Designing a minibinder against a YtkA-like domain

A lone phenylalanine marks this site on the YtkA-like domain-containing protein of Halobacteriovorax marinus. It sits in a loop, alongside strands that offer a mix of hydrophobic, polar and charged side chains.

Target sequence: MMKYLLLLSFTLLFSCGKSPLLNHETERNQSTQNQSALLSKLNFKNSELSLSIQWIKGPFSDASLENSFMIIVQDRNGNLSDIPNESEFYIWGWMPSMGHGTADDGYTERLSKGIYLQREFYFNMGGDWEINLELYKNNQSIDATKIRLDL

Starting binder, 73 residues with two helices: MPRRPRTEEEARALKLRELKRQLRNLDRNKRQAIAFVKRHHPNFDDSTLAEVEAYFNTRLRPEIQAEIRELEQ

The structures here are computed rather than measured, so read every effect on binding as a prediction. Each variant mutates the binder and is compared with the baseline, the best design so far.

We begin with R3G, at a loop arginine with no steady target contact. The thing to know about R3G is that it leaves the predicted interaction about the same. Glycine makes no lasting contact either, so the side chain seems dispensable. The starting design remains the baseline.

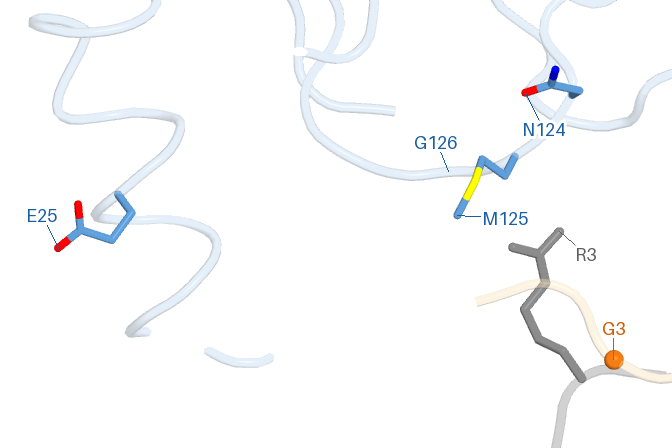
R3G, with the old side chain in gray, the new residue in orange and target E25, N124, M125 and G126 in blue. Only one of the repeated predictions is pictured each time, with dashes for its possible hydrogen bonds; some don't hold up in repeat predictions, and the text doesn't count them.

L14R+F36D alters helix 1, where L14 rests against target D62 and L65, and F36 covers target S52, I53 and Q54. Predicted affinity stands below that of the baseline, and the binder finds no reliable placement. Replacing hydrophobic packing with charges is a plausible cause, though the two effects cannot be separated.

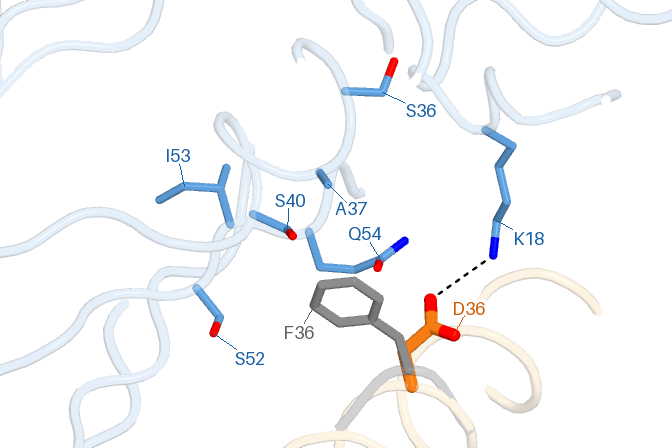
F36D near target S52, I53 and Q54.

E63N replaces a helix 2 glutamate that forms a salt bridge with target R119. This form of the binder is predicted to grip less tightly. Its position becomes uncertain, probably because the shorter, neutral asparagine cannot preserve the charge pair.

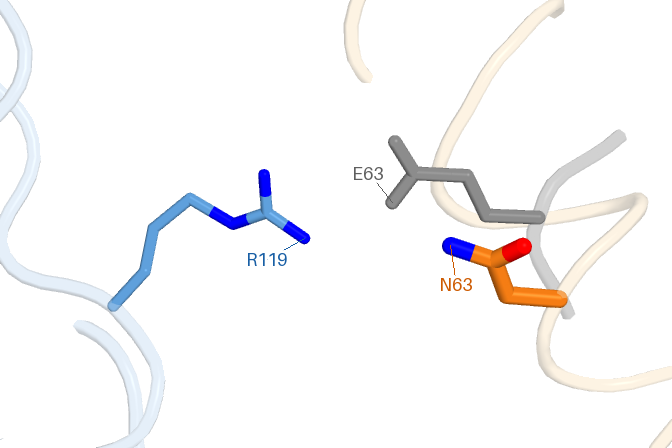
E63N beside target R119.

E18L changes a helix 1 glutamate lying against target F60 and L65. The computed outcome for target engagement is a loss, with no dependable pose. Leucine would seem to suit such greasy neighbors, so the contacts do not explain this.

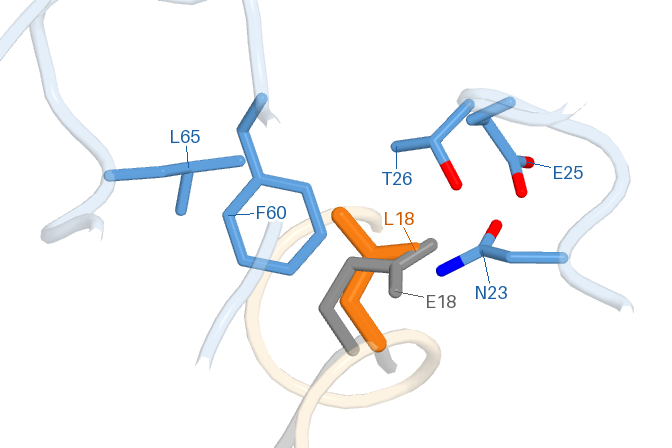
E18L near target F60 and L65.

L14F+E67F mutates the leucine on target D62 and L65, plus a helix 2 glutamate with no steady partner. The pair greatly weakens the predicted interaction and leaves the binding mode unresolved. A ring may fit poorly at position 14, but either mutation could be responsible.

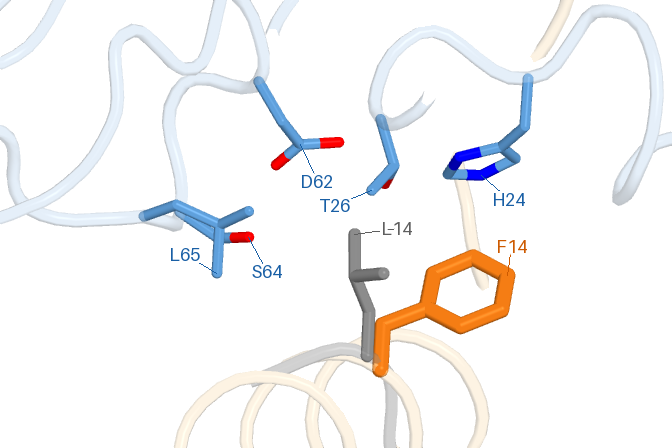
L14F laid onto the baseline pose, near target D62, S64 and L65.

R6Q+E18W+E67Q changes the loop arginine paired with target D62, the glutamate on target F60 and L65, and the unengaged E67. Modeled affinity falls below the baseline's, and no convincing complex emerges. Losing the salt bridge may contribute, and both variants replacing E18 have now fared worse.

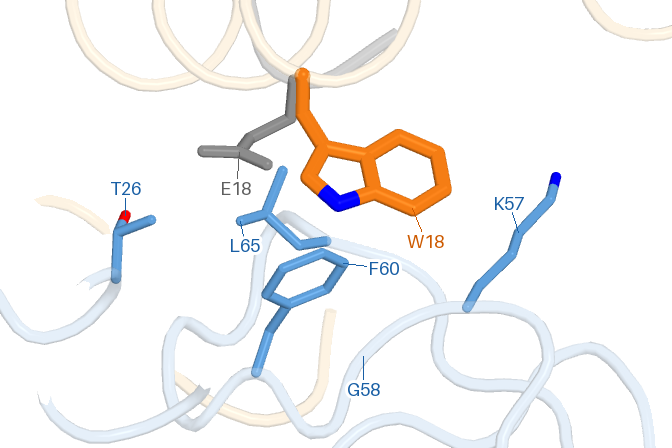
E18W laid onto the baseline pose, near target K57, F60 and L65.

N43D sits in the loop between the helices, where asparagine only grazes target N77 and N79. The N43D form is expected to grip more tightly and becomes the baseline. The binder shifts, yet D43 has no steady partner, so direct contacts leave the gain unexplained.

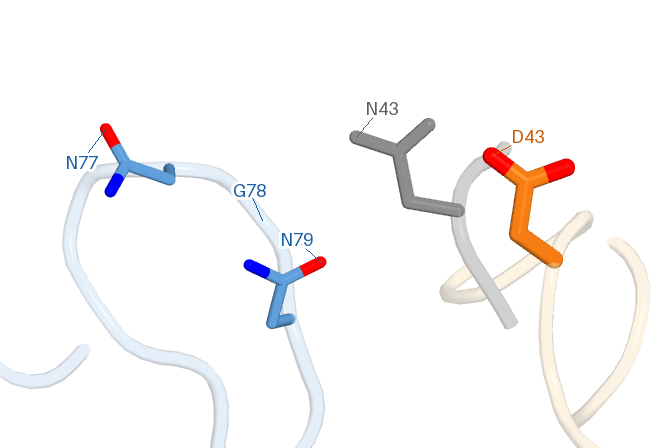
N43D near target N77, G78 and N79.

F36H+E51V+R59I involves both helices. F36 now covers target I72 as well as S52 through Q54, E51 touches target S112, and R59 pairs with target E109. The predicted outcome is a large loss, without a trustworthy pose. A more polar ring and a missing salt bridge could both matter.

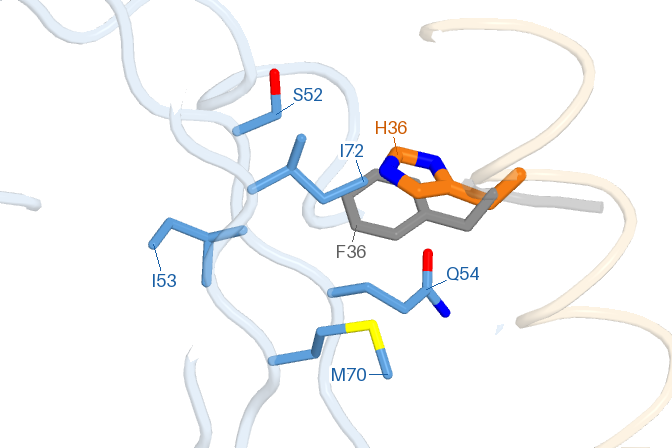
F36H laid onto the baseline pose, with target S52, I53, Q54 and I72.

F36S+H40L+T48Y changes that same phenylalanine, a helix 1 histidine hydrogen bonded to target S52 and Q74, and a helix 2 threonine against target I115. Together they sharply weaken the computed interaction, and placement is uncertain. Lost ring packing, lost hydrogen bonding and crowding by tyrosine are all candidates.

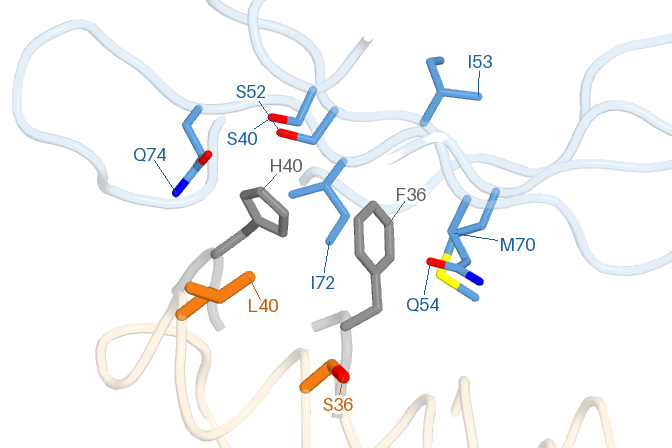
H40L and F36S laid onto the baseline pose, with target S52, Q54, I72 and Q74.

R59T changes only the arginine that bridges to target E109 while lying near the like-charged target R119. Predicted affinity stands far below the baseline's, with no settled pose. The salt bridge apparently outweighs any repulsion, which also fits the variant containing R59I.

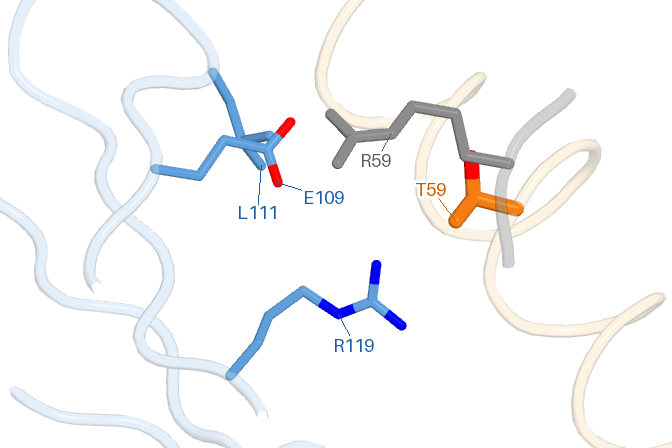
R59T with target E109, L111 and R119.

V37M replaces a helix 1 valine touching target I72 and I115. This form grips far more tightly in the prediction and is carried forward. M37 meets target Q54 and I72, and the binder moves: A33 reaches target Q54, while F36 trades target S52 and I53 for A37 and L39. The longer, flexible side chain may favor a different seating of the helix.

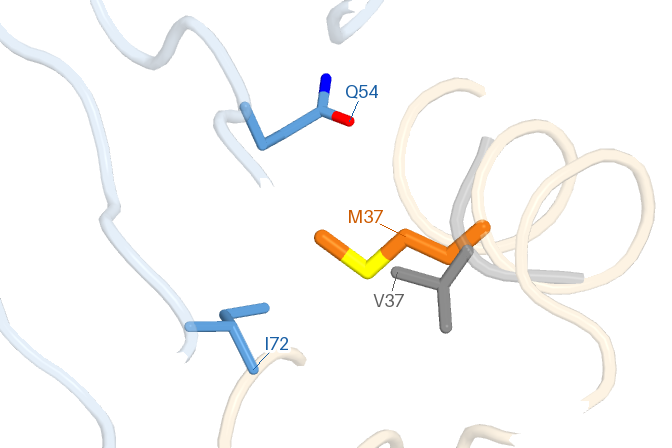
V37M with target Q54 and I72, the old binder laid onto the new pose.

L14T+A33N changes helix 1 residues resting on target L65 and Q54, respectively. The modeled outcome is an improvement, and both join the baseline. T14 still touches target L65, while N33 hydrogen bonds with target Q54. In the shifted pose, binder N29 also bonds to the backbone of target I56. These polar links are a likely explanation, though neither mutation is tested alone.

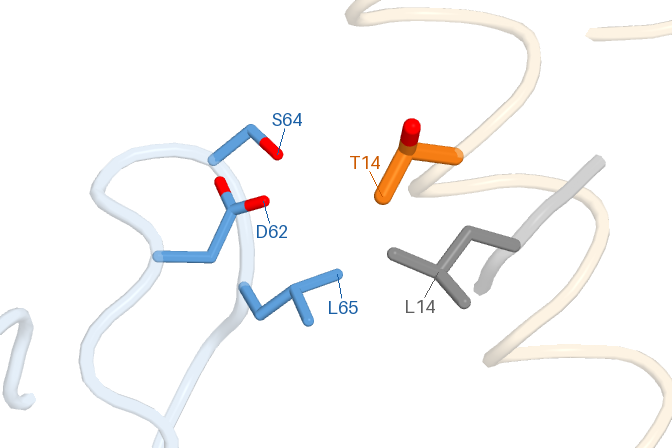
L14T near target D62, S64 and L65.

K15R+N33H alters a helix 1 lysine that just brushes target S64, L65 and Y122, and the asparagine bonded to target Q54. The thing to know about this pair is that it greatly weakens predicted binding. R15 leans on target L65 and H33 on target Q54 and I56, but the hydrogen bonds from binder positions 29 and 33 disappear. The added packing seemingly cannot replace them.

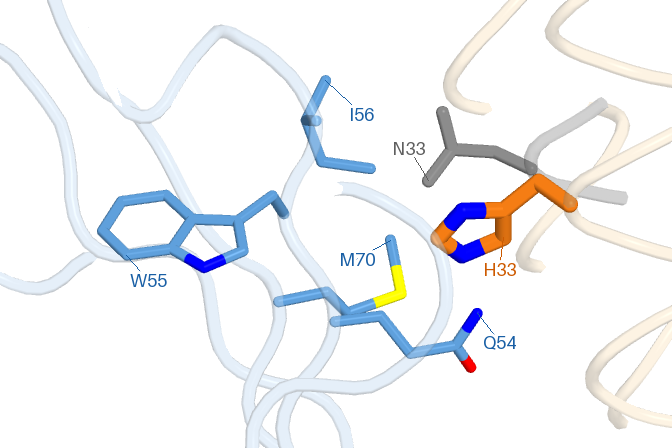
N33H with target Q54, W55, I56 and M70.

R39Q changes a helix 1 arginine without a lasting target contact. Computed affinity stands about level with the baseline, which keeps R39. Glutamine finds no partner either, suggesting this charge matters little.

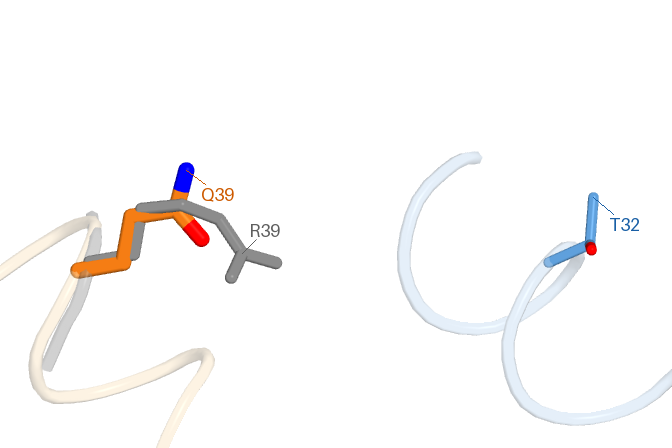
R39Q with target T32.

H41A trims a loop histidine that touches target I72 and hydrogen bonds to target Q74. The H41A form is predicted to grip about as tightly, so the baseline stays. A41 settles against target L80 as the binder shifts, perhaps offsetting the lost bond.

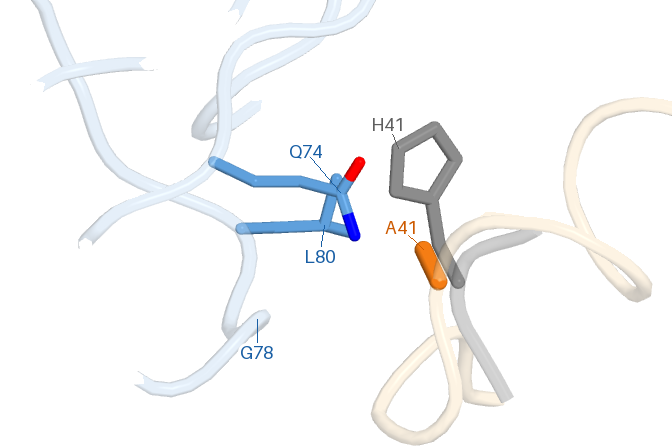
H41A with target Q74, G78 and L80, the old binder laid onto the new pose.

V52I enlarges a helix 2 valine that sits against target M70. The predicted outcome for engagement is a large loss. I52 reaches target I115 as well, but the pose moves and binder N29 loses its bond to target I56. Even one extra carbon may be enough to disturb the fit elsewhere.

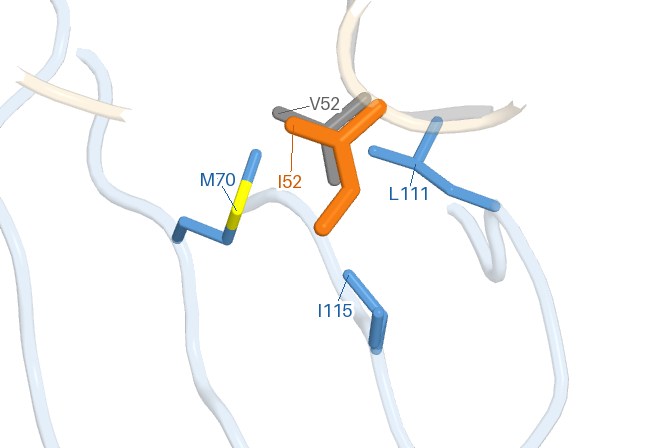
V52I with target M70, L111 and I115.

M37A+H40Q+H41A changes the methionine now on target M70 and I72, a histidine that no longer has a steady contact, and the histidine on target I72 and Q74. The combination strengthens the predicted interaction and is kept. A37 still touches target I72, Q40 hydrogen bonds with target S52 and Q74, and A41 lies against target Q74 and L80. Binder F36 also returns to target S52 and I53. Smaller neighbors may let glutamine reach the strands. H41A alone was neutral, so the gain seems to need at least one of the other mutations.

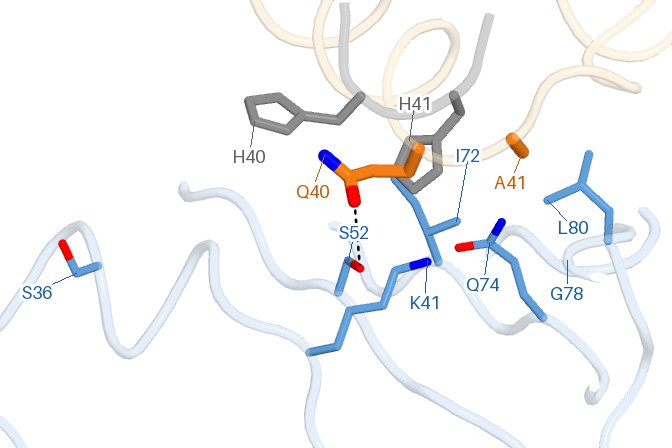
H41A and H40Q with target S52, I72, Q74 and L80.

That variant is the best overall, with predicted binding far better than the start. It carries L14T+A33N+V37A+H40Q+H41A+N43D, and its modeled interface is confident.

Final sequence: MPRRPRTEEEARATKLRELKRQLRNLDRNKRQNIAFAKRQAPDFDDSTLAEVEAYFNTRLRPEIQAEIRELEQ

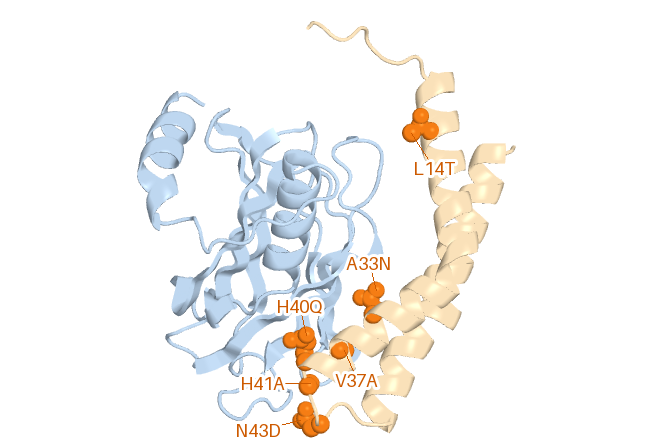
The final complex, with the target in pale blue, the binder in pale orange and side chains that differ from the start as orange spheres.

For this target, the predictions favor hydrophobic cover over the strands, supported by hydrogen bonds. Binder F36 covers target S52 through Q54 and I72, while the never-mutated Y55 rests on target L111 and L117, and F56, also untested, on target I56. Amides suit binder positions 29, 33 and 40, which in the final model bond to the target's I56 backbone, W55 backbone, and S52 and Q74, respectively. Binder D43 ends up bonded to the backbone of target L80. Position 37 depends on its neighbors: methionine is favored over valine, yet alanine serves alongside Q40 and A41.

The predictions also favor keeping binder R59 and E63 opposite target E109 and R119, glutamate at 18, valine at 52 and, less certainly, R6 opposite target D62. They argue against breaking those salt bridges, putting a hydrophobic residue at 18 or adding bulk at 52. Replacing F36 or N33 looks risky too, although that evidence comes only from combined mutations.